Q: Which surface of the target does this binder cover? The target is a DUF192 domain-containing protein from Vogesella, and the binder is a 92-residue minibinder.

Target sequence: MLPILFALISATLYADTVASAPAAAMPSCSVRFDNGRTLTAVPLAASDEARSRGLSQREDVSSGMWFAFEQPQLLRFWMRDTWRPLSIGFIDAQGELFQIVDMTPMSLDVHQSSRPGVAALELPQGGFAALGVTPGQRVLLQDCHQVPDN

Starting binder sequence: SKQQIIVIVLSIALNFFEENGDFDEEEKEILAEILGMDMEEIEEFLEDLEENLEEYKEEHKKQFGDFVIRGRMTREDFKEVLRDFREEFRKQ

This is the structural model for those sequences.
């Protein structure tokens, strides 16, 4: 499956291929914290490709991004090609946001989850603090819907 | 730790190989050092990757977890990353 998709992409022209075959828009969800705060319109990256793009090469990261993984596993992130300061929250299978890490733009330092996670939430740096969110709080992804492709 | 560096570098190398299909001599030399292989072993590993890349990727992810690499690497980006990890590996 994946090699066939790469072959199709590779067989076409550089810029036109990327522009003419847009990926389906990522779903957008609400993120609810157990302190009552909610983030809306948070993009959900659930495919390998969407997770790899993440918030890289963007000036506007205000929406944040939720990264979903298929099973509990150690998760690793870095800030390669990521222009804006971010914080990442790692989330386990019980919905606990168990670790928050501030990450420096363009840094190749690898940030690893301290235990297996099923998700990670990236926010603009300071965003967790502004929401009053700390490690140990529960978080829920809800109300996911497909965002129209532009 | 050296072990963590090996895991991270292998994740990056598998991704680069998927996108580019080869490594040049400097890249092979660095990978050989980090992965603990001689050059004959690295060549055999790369031949096996050509046929079994998807299996290697899935098994690596299953055993060691996932790494969000963020976009495509140019060959020069990949070399810079490898040189940095080699220096860190040597410090451990």
């Amino acid at each position: 499956m994946l090699p066939i998709l790469f072959a199709l992409i590779s067989a076409t022209l550089y810029a036109d291929t990327v522009a003419s075959a847009p990926a389906a828009a990522m779903p957008s969800c609400s993120v609810r914290f157990d302190n009552g705060r909610t983030l809306t319109a948070v993009p959900l990256a659930a495919s390998d490709e969407a997770r790899s793009r993440g918030l890289s090469q963007r000036e506007d990261v205000s929406s944040g991004m939720w990264f979903a993984f298929e099973q509990p596993q150690l998760l690793r992130f870095w800030m390669r090609d990521t222009w804006r300061p971010l914080s990442i929250g790692f989330i386990d299978a019980q919905g606990e946001l168990f670790q928050i890490v501030d990450m420096t733009p363009m840094s190749l330092d690898v940030h690893q989850s301290s235990r297996p996670g099923v998700a990670a939430l990236e926010l603009p740096q300071g965003g967790f603090a502004a929401l009053g969110v700390t490690p140990g709080q529960r978080v829920l992804l809800q109300d996911c819907h497909q965002v129209p492709d532009n | 730790s050296k072990q963590q560096i090996i895991v991270i570098v292998l994740s990056i190398a598998l991704n680069f190989f998927e996108e580019n299909g080869d490594f040049d001599e400097e890249e092979k030399e660095i990978l050989a050092e980090i992965l603990g292989m001689d050059m004959e072993e690295i060549e055999e590993f790369l031949e096996d990757l050509e046929e079994n890349l998807e299996e290697y990727k899935e098994e690596h992810k299953k055993q060691f977890g996932d790494f969000v690499i963020r976009g495509r690497m140019t060959r020069e980006d990949f070399k810079e990353v490898l040189r940095d990890f080699r220096e860190e590996f040597r410090k451990q």

A: It covers the strand running through target R76, F77, W78 and R80, along with neighbouring strands and the helix bearing D48, R51 and S52. A binder loop lies along that strand, flanked by the binder's helices. Nothing here is measured in a lab: every structure and effect is a computed prediction. Each candidate is compared with the parent, the best design so far.

Q: Does K61F reduce the binder's affinity for the target?

A: Yes, predicted affinity falls sharply. Binder K61, in helix 3, forms a salt bridge with target D48, though it also lies near the positive R51. Phenylalanine cannot keep that charge pair, which may be why the candidate has no reliable placement.

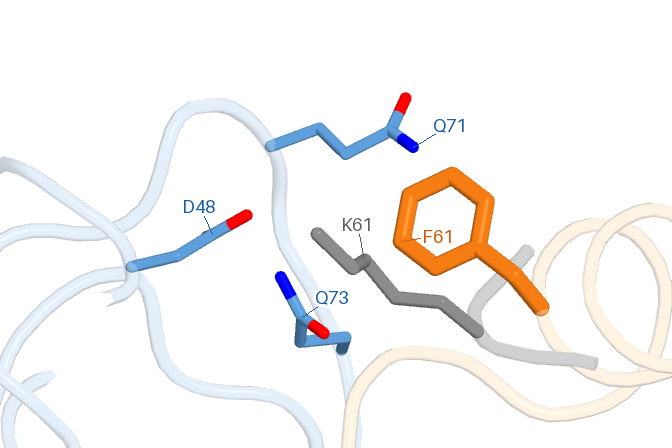
K61F beside target D48, Q71 and Q73, with the old side chain gray, the new one orange and target residues blue. Throughout, dashed lines are the polar contacts of just the one model drawn; the text follows the consensus of the predictions, so the two can differ.

Q: How is binding affected by V7E?

A: Very negatively, in the prediction. Binder V7, in helix 1, only grazes target R76. Glutamate could in principle pair with that arginine, but no dependable binding arrangement emerges.

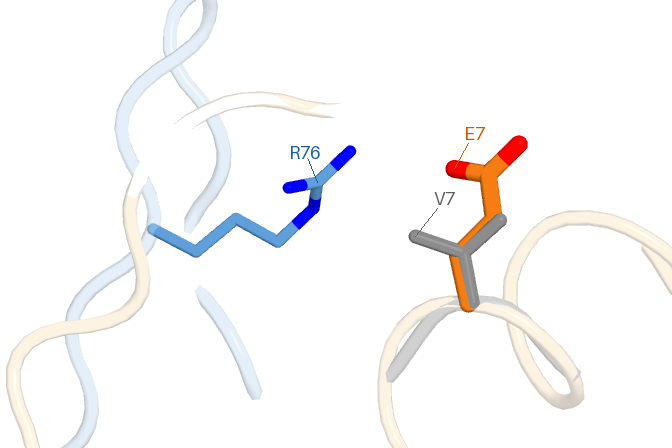
V7E laid onto the parent's pose, near target R76.

Q: Is V7D a favourable change for binding?

A: No, it is predicted to be strongly unfavourable, with the binder's position again uncertain. The faint contact with target R76 explains little. Since both acids fare badly, a charge here may disturb the binder's own packing.

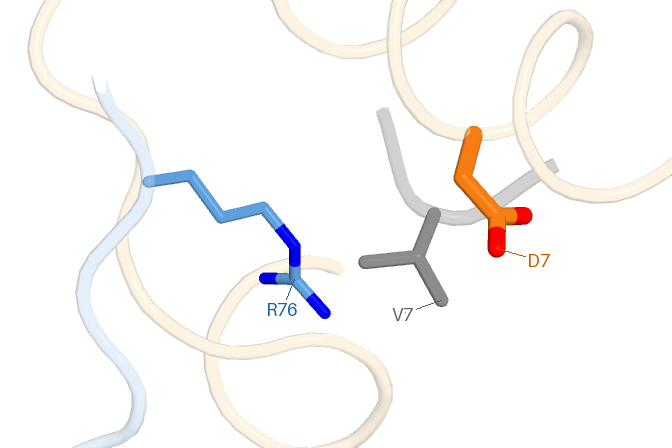
V7D near target R76.

Q: Does I69E lower affinity?

A: Yes, computed affinity drops steeply, and the complex is poorly defined. Binder I69, in the loop, hydrogen bonds to target W78 through its backbone. Glutamate could do the same, so that contact does not explain the loss.

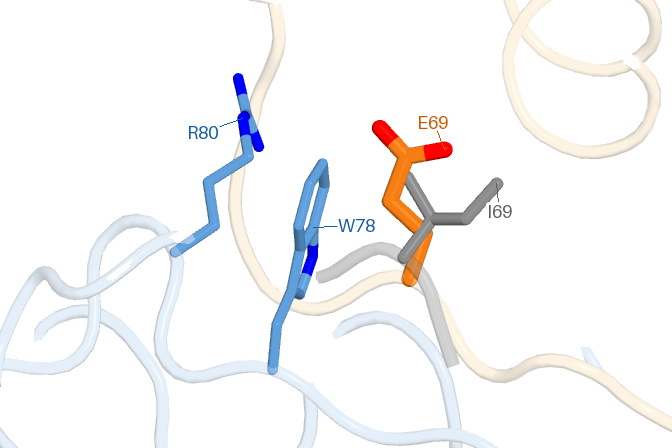
I69E laid onto the parent's pose, with target W78 and R80.

Q: What does I12M do to binding?

A: It greatly weakens predicted binding, leaving no trustworthy placement. Binder I12, in helix 1, rests against target W78. Methionine is also nonpolar, so isoleucine's branched, less flexible shape may be what matters.

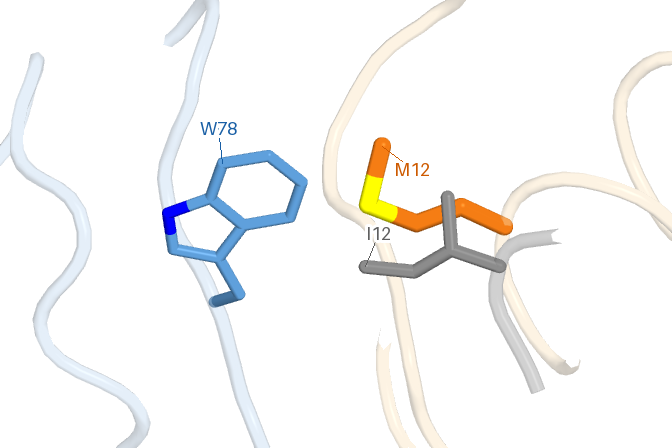
I12M beside target W78.

Q: Would you call G65L favourable?

A: No, it is modelled as highly unfavourable, and its contacts are uncertain. Binder G65, in the loop, just brushes target Q73, L74 and R76. Glycine allows tight spacing and unusual backbone angles, either of which leucine might spoil.

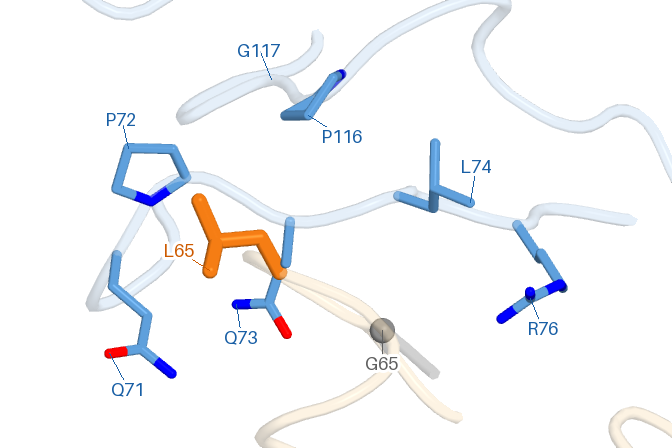
G65L laid onto the parent's pose, with target residues including Q73, L74 and R76.

Q: Does I8E weaken binding?

A: Yes, expected affinity is far lower. Binder I8, in helix 1, makes a nonpolar contact with target V110. The candidate finds no convincing fit, plausibly because shielding a charge from water there is costly.

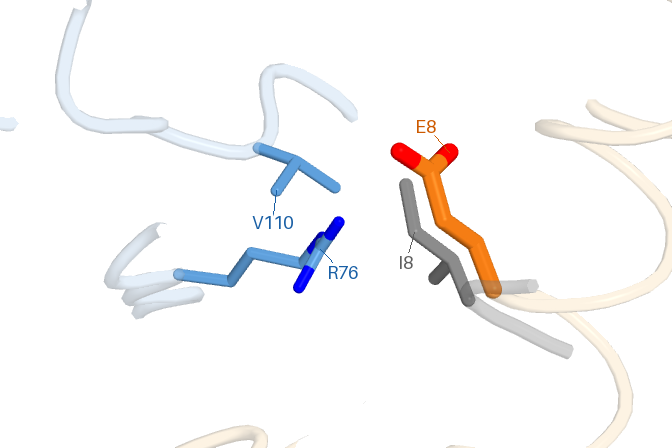
I8E with target R76 and V110.

Q: How does binding respond to D66R?

A: Very badly, by prediction. Binder D66 pairs its loop backbone with those of target L74 and R76, hydrogen bonds to Q73 and touches F69. Arginine would remove a like-charge approach to target D48, yet the binder cannot be placed reliably. Its bulk, or the nearby target R51, may be the obstacle.

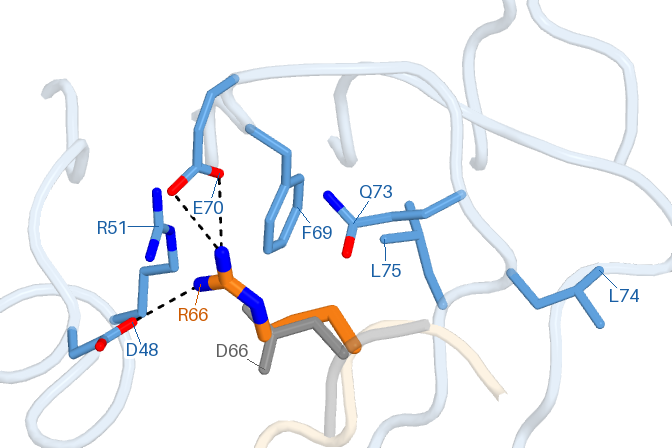
D66R among target residues including D48, R51, F69 and L74.

Q: Is V68A a helpful mutation?

A: No, predicted binding is much worse, with no settled arrangement. Binder V68, in the loop, nestles against target R51, F69 and F77 while its backbone pairs with that of R76. Alanine probably leaves this largely aromatic patch underfilled.

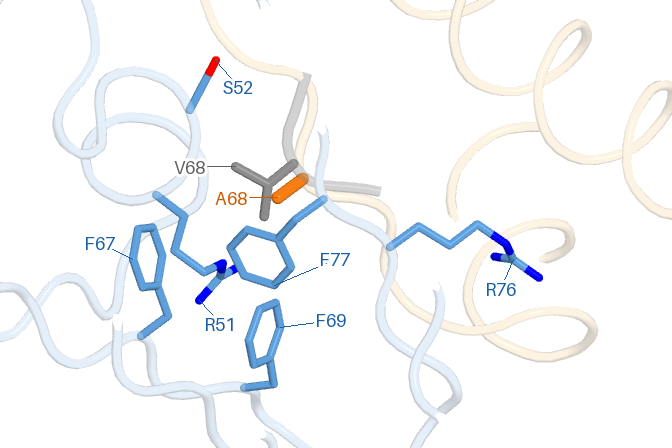
V68A laid onto the parent's pose, with target R51, F69, R76 and F77.

Q: Does R72Y cost affinity?

A: Yes, a great deal in the prediction, and the binding geometry becomes unclear. Binder R72, in the loop, contacts target R80 only through a backbone hydrogen bond, so the contacts leave this result unexplained.

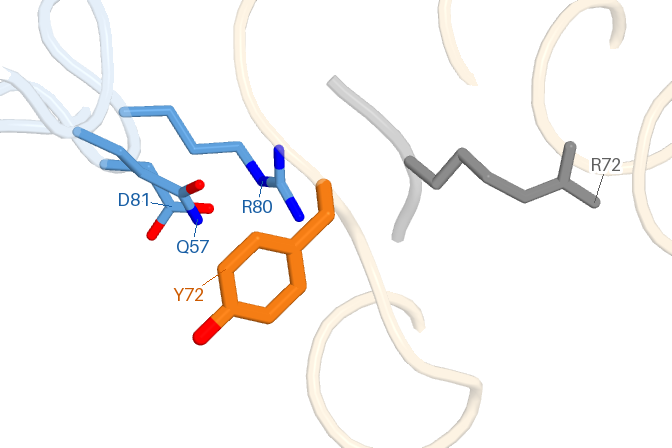
R72Y laid onto the parent's pose, near target Q57, R80 and D81.

Q: How is binding affected by E88K?

A: Positively, according to the prediction. Binder E88, in helix 4, has no lasting contact with the target, whereas K88 forms a salt bridge with target D109. Offering that acid an opposite charge likely accounts for the gain. This candidate replaces the starting design as the parent.

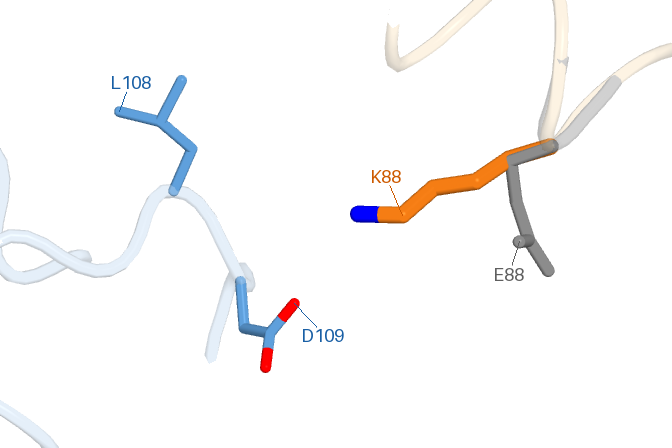
E88K near target L108 and D109, with the old binder laid onto the new pose.

Q: Is D77E favourable on that parent?

A: Yes, predicted binding improves. In binder helix 4, both D77 and E77 form a salt bridge with target R80, although E77 also approaches the negative target D81. Binder R70 now leans on R80 too, so the longer acid may hold that arginine in a more useful position. The parent now carries E88K and D77E.

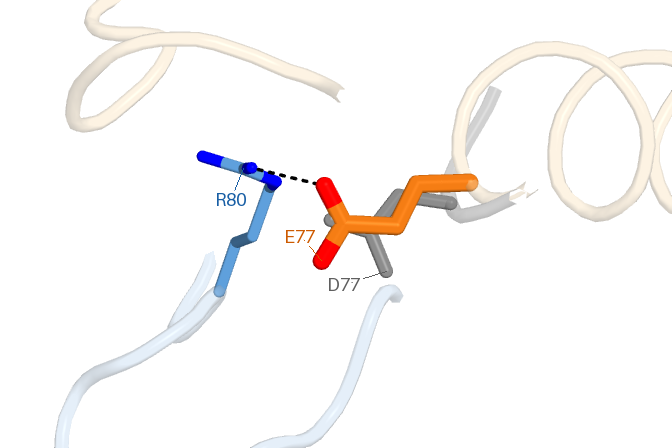
D77E beside target R80.

Q: Does V68S reduce affinity?

A: Yes, modelled affinity decreases greatly, and no credible placement remains. Serine is small and polar, so like alanine it probably cannot replace valine's packing against target R51, F69 and F77.

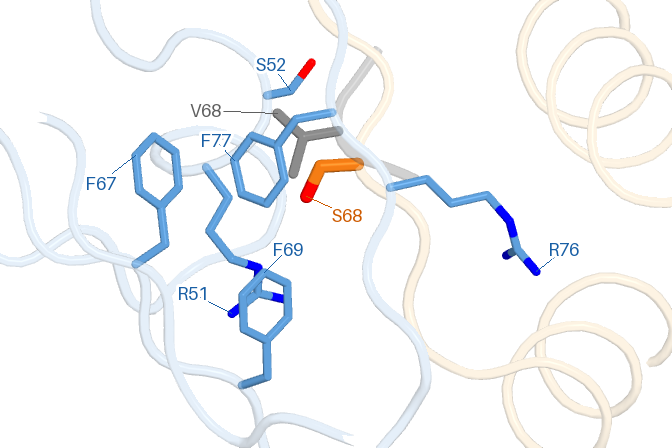
V68S laid onto the parent's pose, with target R51, F69 and F77.

Q: What effect does V68M have on binding?

A: Essentially none is predicted. Methionine keeps the contacts with target R51, F69 and F77 and the backbone bond to R76. Binder D66 loses touch with target F69, and binder G71 loses its bond to the backbone of target S52. The site seems to need enough nonpolar bulk more than one exact shape. The parent keeps valine.

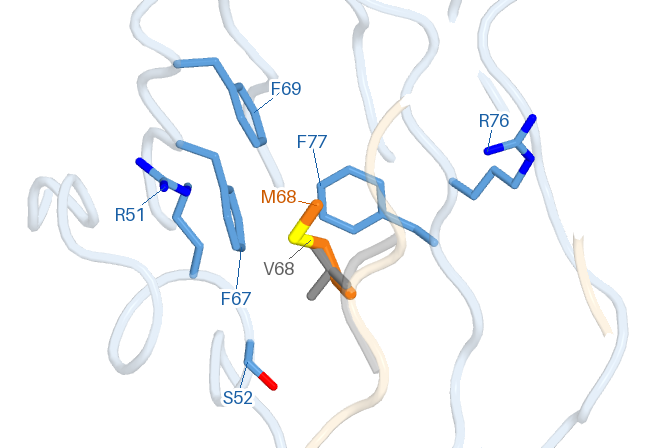
V68M with target R51, S52, F69 and F77.

Q: Could you say whether M73S is favourable?

A: It is strongly unfavourable in the prediction. Binder M73, in the loop, lies against target W78 and R80, while serine offers only a hydrogen bond to R80. Binder I69 gains contact with W78, but binder R70 loses its packing against target R80 and its hydrogen bonds to S52 and T82. Methionine's bulk may therefore both cover the tryptophan and brace the loop.

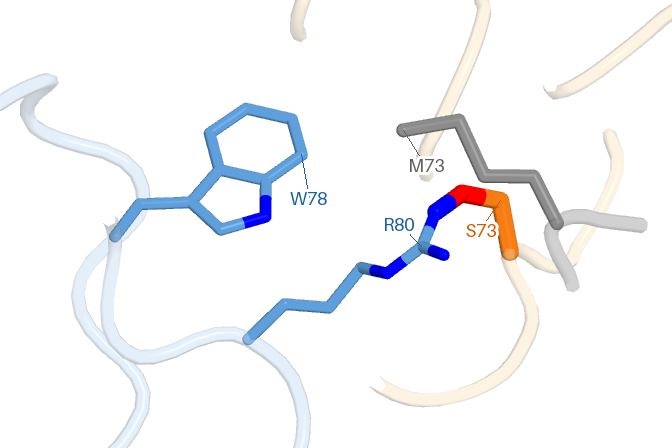
M73S beside target W78 and R80.

Q: Does F67E diminish the binder's affinity?

A: Yes, predicted affinity plunges, and the complex is no longer well defined. Binder F67 reaches from the loop to target R76, F77, W78 and V110. Glutamate presumably cannot stand in for a broad ring on this mostly nonpolar surface, even with an arginine nearby.

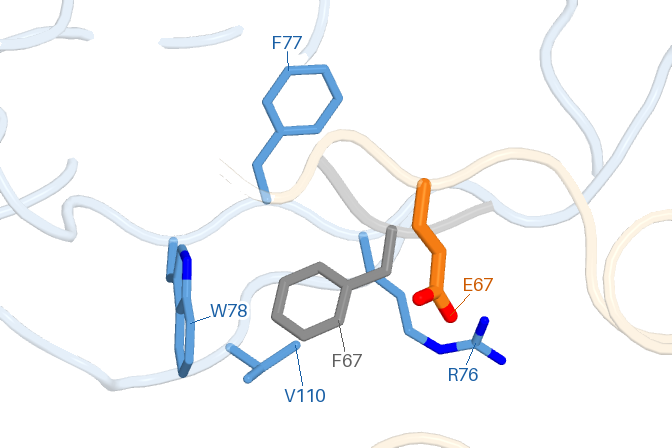
Binder F67E laid onto the parent's pose, with target R76, F77, W78 and V110.

Q: How does D66P affect binding?

A: Very negatively, as modelled, and the binder shifts. Proline touches target F69 and Q73, but the backbone bonds to L74 and R76 disappear. Binder V68 and I69 gain some contacts, while binder F67 leaves target F77, and binder I69 and R70 lose backbone bonds to target W78 and S52, respectively. Proline is rigid and has no amide hydrogen, which likely disrupts the strand pairing.

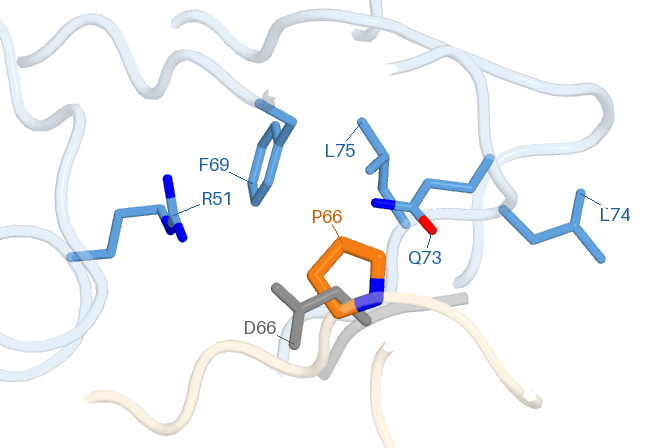
D66P with target residues including F69, Q73 and L74.

Q: Is D84H a favourable mutation?

A: Yes, it is predicted to strengthen binding, and it is kept. Binder D84, in helix 4, makes no consistent target contact, whereas H84 rests against target L108. Binder V68 also gains contact with target S52. A ring probably suits the leucine better than a small charged group does.

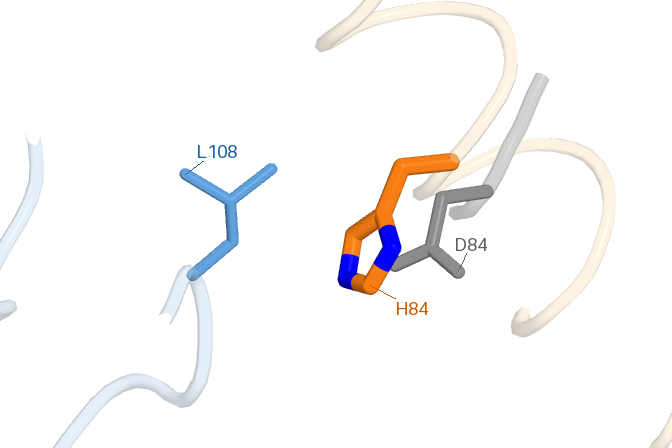
D84H beside target L108.

Q: Which design is best overall?

A: The one combining D77E, D84H and E88K, all in helix 4. Its predicted binding is far better than the starting design's, and its interface is modelled with confidence.

Final binder sequence: SKQQIIVIVLSIALNFFEENGDFDEEEKEILAEILGMDMEEIEEFLEDLEENLEEYKEEHKKQFGDFVIRGRMTREEFKEVLRHFREKFRKQ

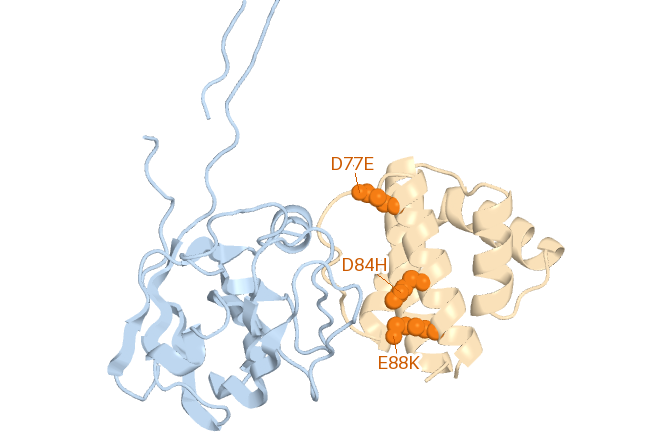
The final complex, with the target pale blue, the binder pale orange and the side chains changed by D77E, D84H and E88K as orange spheres.

Q: What does this target want from a binder?

A: The predictions favour a loop, binder positions 66 to 73, whose backbone hydrogen bonds along the target strand from L74 to R80. Within it, they favour an aromatic ring at 67, valine or methionine at 68, and methionine at 73. Binder I8 and I12 add branched nonpolar contacts with target V110 and W78. Binder R70 links to target S52, T82 and E122, though no candidate tests it directly.

On binder helix 4, the preference is for side chains matched to their neighbours: glutamate at 77 for target R80, histidine at 84 for target L108, and lysine at 88 for target D109.

The binder changes predicted to hurt are acids at 7, 8, 67 or 69, small side chains at 68 or 73, and proline or arginine at 66. K61F, G65L, R72Y and even the mild-looking I12M are also best avoided, so a residue with little side-chain contact, or a seemingly similar replacement, should not be assumed safe.